# Designing an antibody Fv against vitellogenin-1

The target is vitellogenin-1 (vit-1) from *Caenorhabditis elegans*.

Target sequence: SVCKVQKNQIRTFDDVLYNTPLTTCYSLIAKDCSEEPTFAVLSKKTEKNSEEMIIKVIRGEQEIVAQLQNEEIRVKVDGKKILSEDYSAHQIERLGESDIVIELPEGEVRFDGYTIKTQLPSYSRKNQLCGLCGNNDDESTNEFYTSDNTETKDIEEFHRSYLLKNEECE

Starting heavy (HC) and light (LC) variable domains, each numbered sequentially: VH: EVQLVQSGAEVKKPGSSVKVSCKASGGTFSNYAISWVRQAPGQGLEWMGGIIPIFGTANYAQKFQGRVTITADESTSTAYMELSSLRSEDTAVYYCARGKYRGSYFDYWGQGTLVTVSS VL: NFMLTQPHSVSESPGKTVTISCTRSSGSIASYYVQWYQQRPGSAPTTVIYEDNQRPSGVPDRFSGSIDSSSNSASLTISGLKTEDEADYYCQSYDSSTHWVVFGGGTKLTVL

Folding the sequences together gives this model.
Amino acid sequence: SVCKVQKNQIRTFDDVLYNTPLTTCYSLIAKDCSEEPTFAVLSKKTEKNSEEMIIKVIRGEQEIVAQLQNEEIRVKVDGKKILSEDYSAHQIERLGESDIVIELPEGEVRFDGYTIKTQLPSYSRKNQLCGLCGNNDDESTNEFYTSDNTETKDIEEFHRSYLLKNEECE
Amino acid sequence: EVQLVQSGAEVKKPGSSVKVSCKASGGTFSNYAISWVRQAPGQGLEWMGGIIPIFGTANYAQKFQGRVTITADESTSTAYMELSSLRSEDTAVYYCARGKYRGSYFDYWGQGTLVTVSS
Amino acid sequence: NFMLTQPHSVSESPGKTVTISCTRSSGSIASYYVQWYQQRPGSAPTTVIYEDNQRPSGVPDRFSGSIDSSSNSASLTISGLKTEDEADYYCQSYDSSTHWVVFGGGTKLTVL
């Protein structure tokens, strides 16, 4: 299953397409919401009117932040910039000058500055996923669970529940 | 402005537990690294552990493994540190502190919570 | 596990320069960022240097940080000492393999 974030739209793990304009505040894209979480994927816009994104992947003991700068992906692991020759030591693969894959425990995240693709195996424990990408349960009718685990048909309520507002963003 | 406001001072008996809260105001809490740092009277700073609330898994210093539990409640923007099996050596000021990522400098500190363990 | 070792105390006269060292016991000091905090009695610590050598807004440029790979140490240098610089100073580092934050033992700076 793949969730794709691009051009202010999300196509969820359950193939539901909706408009969700990301802001300069981080939003939770996908997370393992089991009792022992293994990953979280967050994203924000670089600027209010840009399609360019910054991605944050929390994975085990590491936080990986990536963004496109000067047509080249720049990666920080726990705040420290790393060079492409060091990517493999951090389970990151460079596919091209502007395209990377970040490994997850059971899946991967592909990012090129404008598109986020989160890929999880179809056999994963789907009902324990949360975020804007939905719960990966193969049912489009119960895709929208807010961050407090309340089912909603209100897309704006759903989106707001995963938006991480603070004083430094809009 | 971001503020970290901690619960008030506590006096505890040996063998009991204490749970200190740290409430963030003025912004997001969930994607920042929240650390607990203690300082015994006349002593230095000692990192106890931390959590990124959106992720939910805490890390602990080896010295405190098994006695400390760090949790967070995203809905109230509050982190908690519970220290069990208290001894007189646990008398200290307990700080919460925030960094933008694990291992960053702490850009905000709570005011500190004095925990006194006396028989 | 590693330790960050600081001198217990240093002293110097107003107007002079002092350097406080922070020596890492294992692993390379240069592989991990070092932070420096100032703490006055009764107060929470404040950051004076982050990421080896960066100053937060509001910290005077007479505070500087450096890394010496040959001695496996970090240093905080305070030039033009003022009496208000009298405080405890702590270094702190990060271990990417365990995600631990470890503080040095602290240095009491006295300005005579």

All structures and binding outcomes here are computed rather than measured.

## CDR-H2, CDR-H3 and the light-chain loops

Problem 1. The starting design, the first reference, cannot be placed reliably on the target, so its contacts are unknown. What does HC Tyr108Ile do?

Solution. Predicted binding stays equally poor, and the placement remains uncertain. The reference is unchanged.

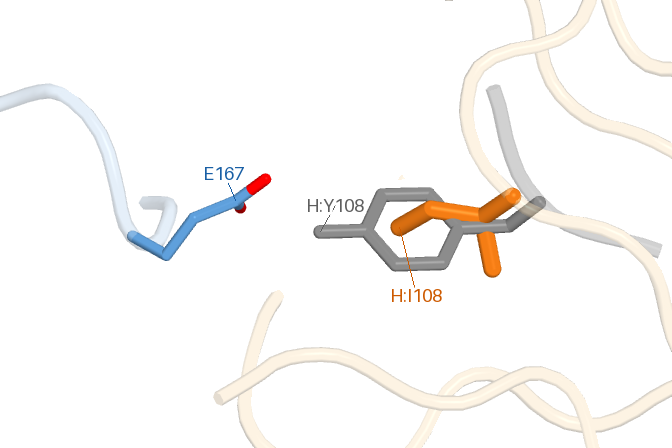
HC Tyr108Ile and target Glu167, with the old side chain gray, the new one orange and the target blue. Each close-up shows one of several predicted models, with close polar atoms joined by dashes; some don't hold up in repeat predictions, and the text doesn't count them.

Problem 2. Again with no known contacts to go on, how does HC Gly50Val + HC Tyr101Phe fare?

Solution. It scores as poorly as the reference and is dropped. No dependable binding position emerges.

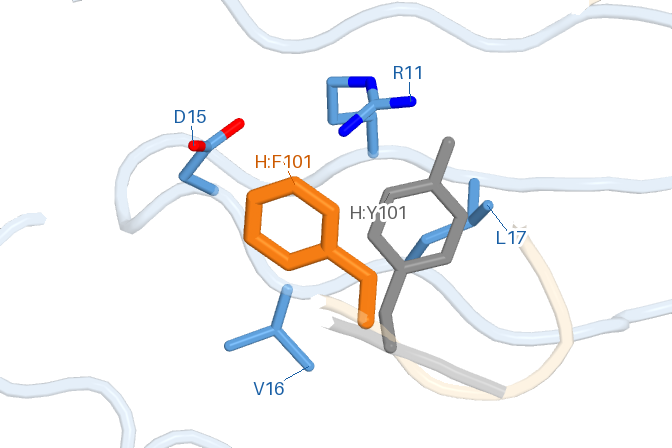
HC Tyr101Phe, with the old binder laid onto the new pose, and target Arg11, Asp15, Val16 and Leu17.

Problem 3. From the same start, what follows from HC Gly50Ala + HC Tyr108Ile + LC Tyr32Asn?

Solution. Computed binding goes up sharply, and this design becomes the reference. The Fv now has a defined position, where LC Asn32 grazes target Lys80 and neither new HC residue makes a lasting contact. These contacts do not explain the gain. HC Tyr108Ile did nothing alone, and no single mutation can be credited.

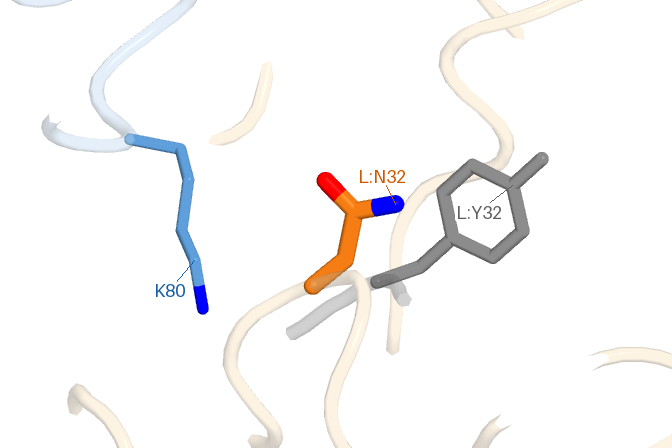
LC Tyr32Asn with target Lys80.

Problem 4. HC Ile52 rests against target Glu63. What is the effect of HC Ile52Tyr?

Solution. It is predicted to impair binding severely, so isoleucine stays. The Fv loses its defined position, perhaps because this site has no room for an aromatic ring.

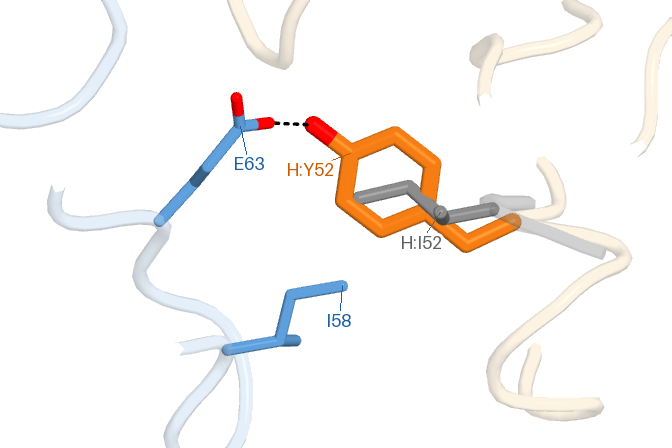
HC Ile52Tyr with target Ile58 and Glu63.

Problem 5. HC Ala50Val + HC Ile108Tyr + LC Val101Tyr enlarges three residues that have no consistent target contact. What happens?

Solution. Predicted affinity is about the same, and the reference stands. The new side chains also stay clear of the target. Elsewhere, HC Arg102 meets target Asp78 while HC Ile52 leaves target Glu63, possibly an even trade.

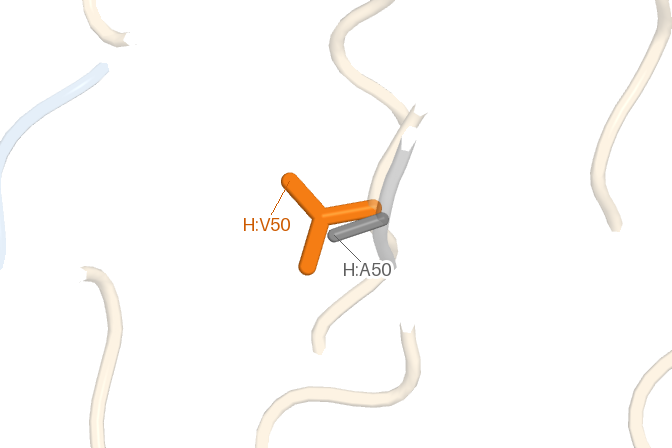
HC Ala50Val, with no target residue near enough to draw.

## CDR-H1 and the neighbouring loops

Problem 6. HC Asn31 hydrogen-bonds to target Lys56 and lies against both it and target Leu164. HC Ala50 and HC Gly99 have no regular target partner. How does HC Asn31Asp + HC Ala50Gly + HC Gly99Thr compare?

Solution. Predicted affinity increases greatly, and all three mutations enter the reference. HC Asp31 forms a salt bridge with target Lys56 and touches target Tyr26, while HC positions 50 and 99 remain out of contact. HC Ser30 gains hydrogen bonds to target Asn166 and the Leu164 backbone. HC Asp107 is no longer near the like charge of target Glu168, though packing against target Leu42 and Glu167 is lost. Pairing a carboxylate with lysine is a plausible source of the gain, but it is not tested alone.

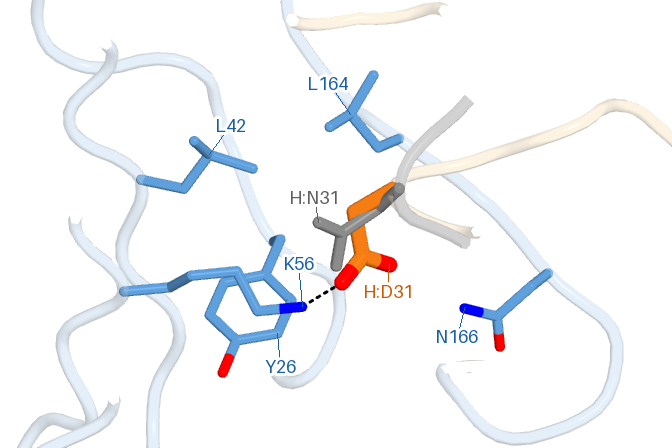
HC Asn31Asp with target Tyr26, Leu42, Lys56, Leu164 and Asn166.

Problem 7. HC Ser30 bonds to target Leu164 and Asn166, and HC Arg98 forms a salt bridge with target Glu167. HC Tyr101 covers target Asp78 and Gly79, and LC Tyr33 leans on target Lys80. What does HC Ser30Asn + HC Arg98Lys + HC Tyr101Arg + LC Tyr33Glu do?

Solution. The design scores far below the reference and is discarded. It has no reliable placement. Although the new charges look complementary to target Asp78 and Lys80, they may be poor substitutes for broad aromatic packing. Any of the four mutations could be responsible.

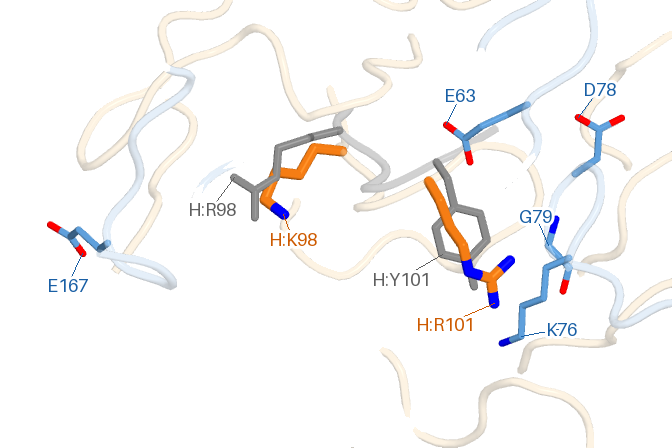
HC Tyr101Arg + HC Arg98Lys with target Glu63, Lys76, Asp78, Gly79 and Glu167.

Problem 8. HC Phe55 nestles among target Pro37, Thr38, Phe39, Ile58 and Gly60, and its backbone hydrogen-bonds to target Lys31. HC Asn59 brushes target Glu61, as LC Ser31 does target Lys80. What about HC Phe55Trp + HC Asn59Lys + LC Ser31Asp?

Solution. Computed binding goes down steeply, and the reference is retained. The complex becomes too uncertain to assign contacts. Tryptophan may overfill the phenylalanine's site, though the two added charges could also be at fault.

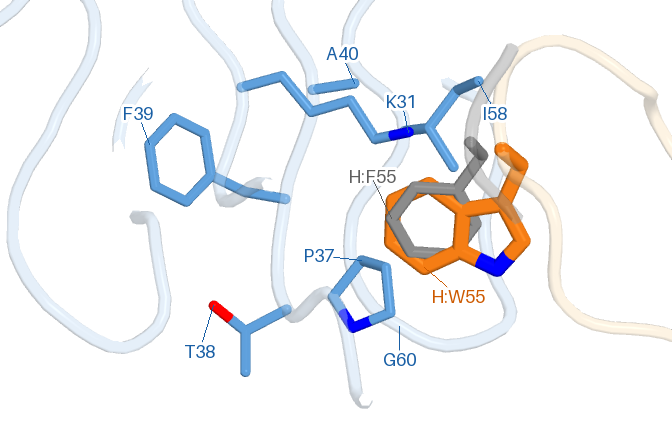
HC Phe55Trp with target Lys31, Pro37, Thr38, Phe39, Ala40, Ile58 and Gly60.

## The target loops around Asp78 and Asn166

Problem 9. LC Asn32 only skims target Lys80, and HC Gly50, Thr99 and Tyr105 lack stable target contacts. How does HC Gly50Ala + HC Thr99Ser + HC Tyr105Ala + LC Asn32His fare?

Solution. It scores slightly above the reference and replaces it. LC His32 lies against target Lys80 and hydrogen-bonds to the target Asp78 backbone, while the mutated HC residues stay out of contact. HC Asp31 adds contacts with target Lys56 and Leu164, and HC Tyr101 with target Glu63, but HC Ser30 loses its hydrogen bonds. Histidine's polar ring may help by both packing and bonding, although its effect is not isolated.

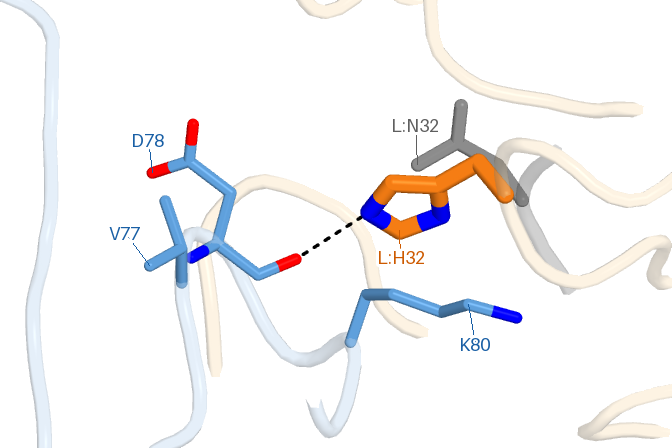
LC Asn32His with target Val77, Asp78 and Lys80.

Problem 10. HC Thr28 touches target Asn166, LC His32 engages target Asp78 and Lys80, and LC Trp100 has no persistent target partner. What results from HC Thr28Pro + LC His32Asn + LC Trp100Val?

Solution. Computed binding is essentially level, so nothing is carried forward. HC Pro28 reaches target Asn166 and Glu168, and the backbones of HC Gly27 and LC Ser31 bond to target Glu167 and Lys80, respectively. LC Asn32 keeps only a faint contact with that lysine, and hydrogen bonds to target Asp78 and Glu61 are lost. Gains and losses may cancel.

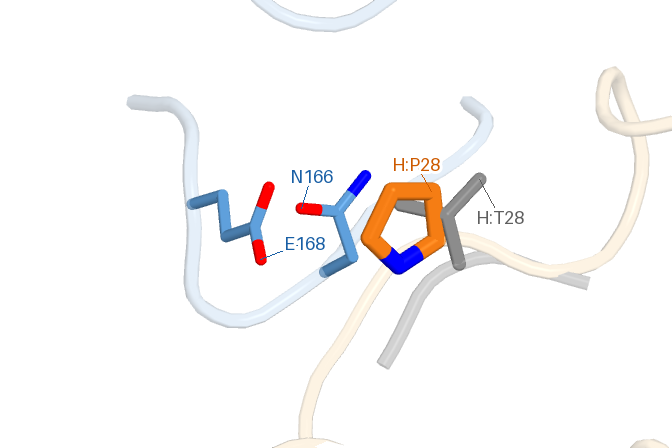
HC Thr28Pro with target Asn166 and Glu168.

Problem 11. Neither HC Ser99 nor HC Ile108 reliably touches the target. What does HC Ser99Ala + HC Ile108Tyr change?

Solution. Predicted affinity hardly moves, and the reference stays. Both positions remain out of contact, which probably explains their tolerance. LC His99 trades packing against target Gln62 for a hydrogen bond to the target Glu61 backbone.

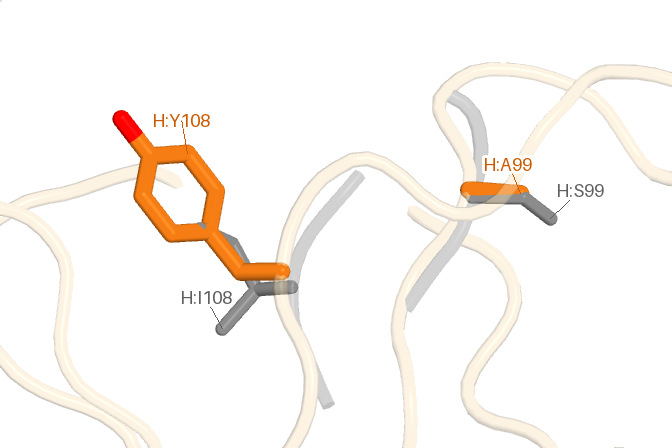
HC Ser99Ala + HC Ile108Tyr, with no target residue near enough to draw.

Problem 12. HC Ala58 has no lasting target contact, whereas LC His32 meets target Asp78 and Lys80. How does HC Ala58Pro + LC His32Asn compare?

Solution. It scores about level with the reference and is not kept. HC Pro58 finds no partner, LC Asn32 lacks the histidine's hydrogen bond, and HC Asn59 leaves target Glu61. New bonds from HC Thr57 and LC His99 to the target backbone at Pro37 and Glu61 may compensate, or the histidine may simply contribute little.

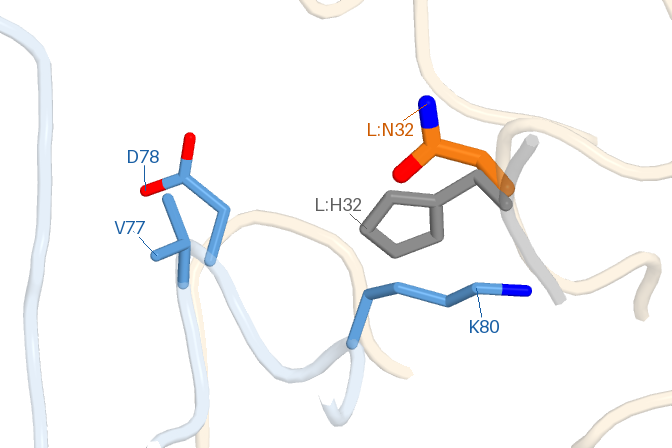
LC His32Asn with target Val77, Asp78 and Lys80.

Problem 13. HC Gly103 and target Asp78 share a hydrogen bond between their backbones. What is the effect of HC Gly103Arg?

Solution. Predicted affinity decreases sharply, so glycine stays. The arginine lies against target Asp78 and forms a salt bridge with it, but the backbone bond disappears. Packing against target Leu164 and Gly60 is also lost, despite new hydrogen bonds to target Lys165 and Asn166. Glycine probably allows a close approach or loop shape that a charge pair cannot replace.

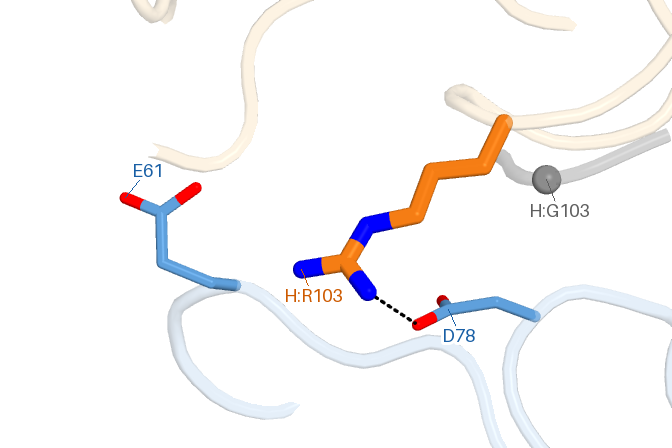
HC Gly103Arg with target Glu61 and Asp78.

Problem 14. HC Thr28 rests on target Asn166, and HC Ser99 is out of contact. What does HC Thr28Pro + HC Ser99Ala do?

Solution. It is predicted to improve binding slightly and becomes the reference. HC Pro28 spans target Asn166 and Glu168, while HC Ala99 has no target partner. The HC Gly27 backbone bonds to target Glu167, and LC His99 bonds to the backbone of target Glu61 as HC Asn59 leaves that residue. Proline may steady CDR-H1, but both mutations also appear in designs with no net gain, so neither earns sole credit.

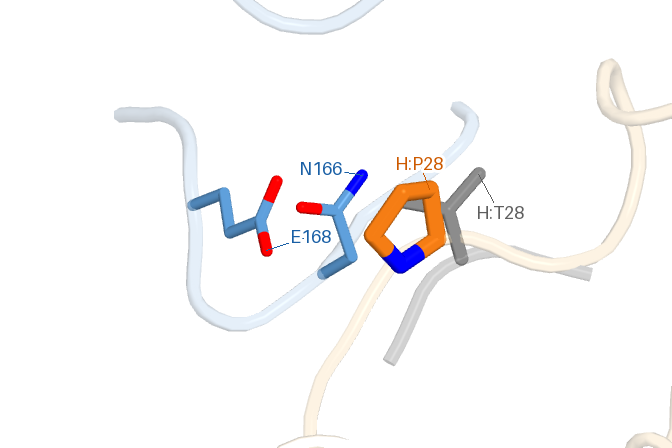
HC Thr28Pro with target Asn166 and Glu168.

## The whole interface

Design 14 is the best overall, with a confidently modelled interface and predicted binding far above the start. It carries HC Thr28Pro + HC Asn31Asp + HC Gly50Ala + HC Gly99Ala + HC Tyr105Ala + HC Tyr108Ile + LC Tyr32His.

Final sequence: VH: EVQLVQSGAEVKKPGSSVKVSCKASGGPFSDYAISWVRQAPGQGLEWMGAIIPIFGTANYAQKFQGRVTITADESTSTAYMELSSLRSEDTAVYYCARAKYRGSAFDIWGQGTLVTVSS VL: NFMLTQPHSVSESPGKTVTISCTRSSGSIASHYVQWYQQRPGSAPTTVIYEDNQRPSGVPDRFSGSIDSSSNSASLTISGLKTEDEADYYCQSYDSSTHWVVFGGGTKLTVL

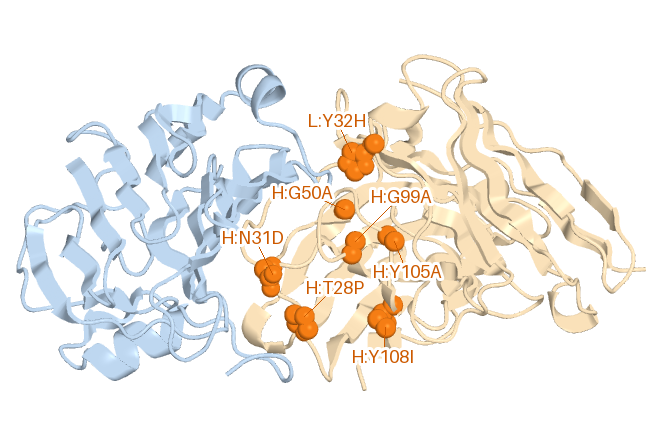
The final complex, with the target pale blue, the binder pale orange and side chains that differ from the start as orange spheres.

In CDR-H1, the predictions favor aspartate at HC 31, facing target Lys56, and tentatively proline at HC 28. In CDR-H2 they favor hydrophobic packing: HC Ile52 on target Ile58, HC Ile54 on target Leu28 and Leu42, and HC Phe55 beside target Pro37 to Phe39.

In CDR-H3, the favored design has an aromatic HC Tyr101 over target Glu63, Val65, Lys76 and Gly79. HC Arg102 hydrogen-bonds to the target backbone at Gly60 and Glu61, and HC Gly103 does so at Asp78. Polar rings at LC His32, Tyr33 and Tyr94 cover target Asp78 to Lys80, although asparagine can serve at LC 32, and LC His99 meets target Glu61.

HC 50, 99 and 108 make no steady contact and accept some variation. The predictions argue against tyrosine at HC 52 and arginine at HC 103. On the weaker evidence of combined mutations, they also discourage enlarging HC Phe55 or exchanging the contacting tyrosines for charged residues, even when an opposite charge lies nearby.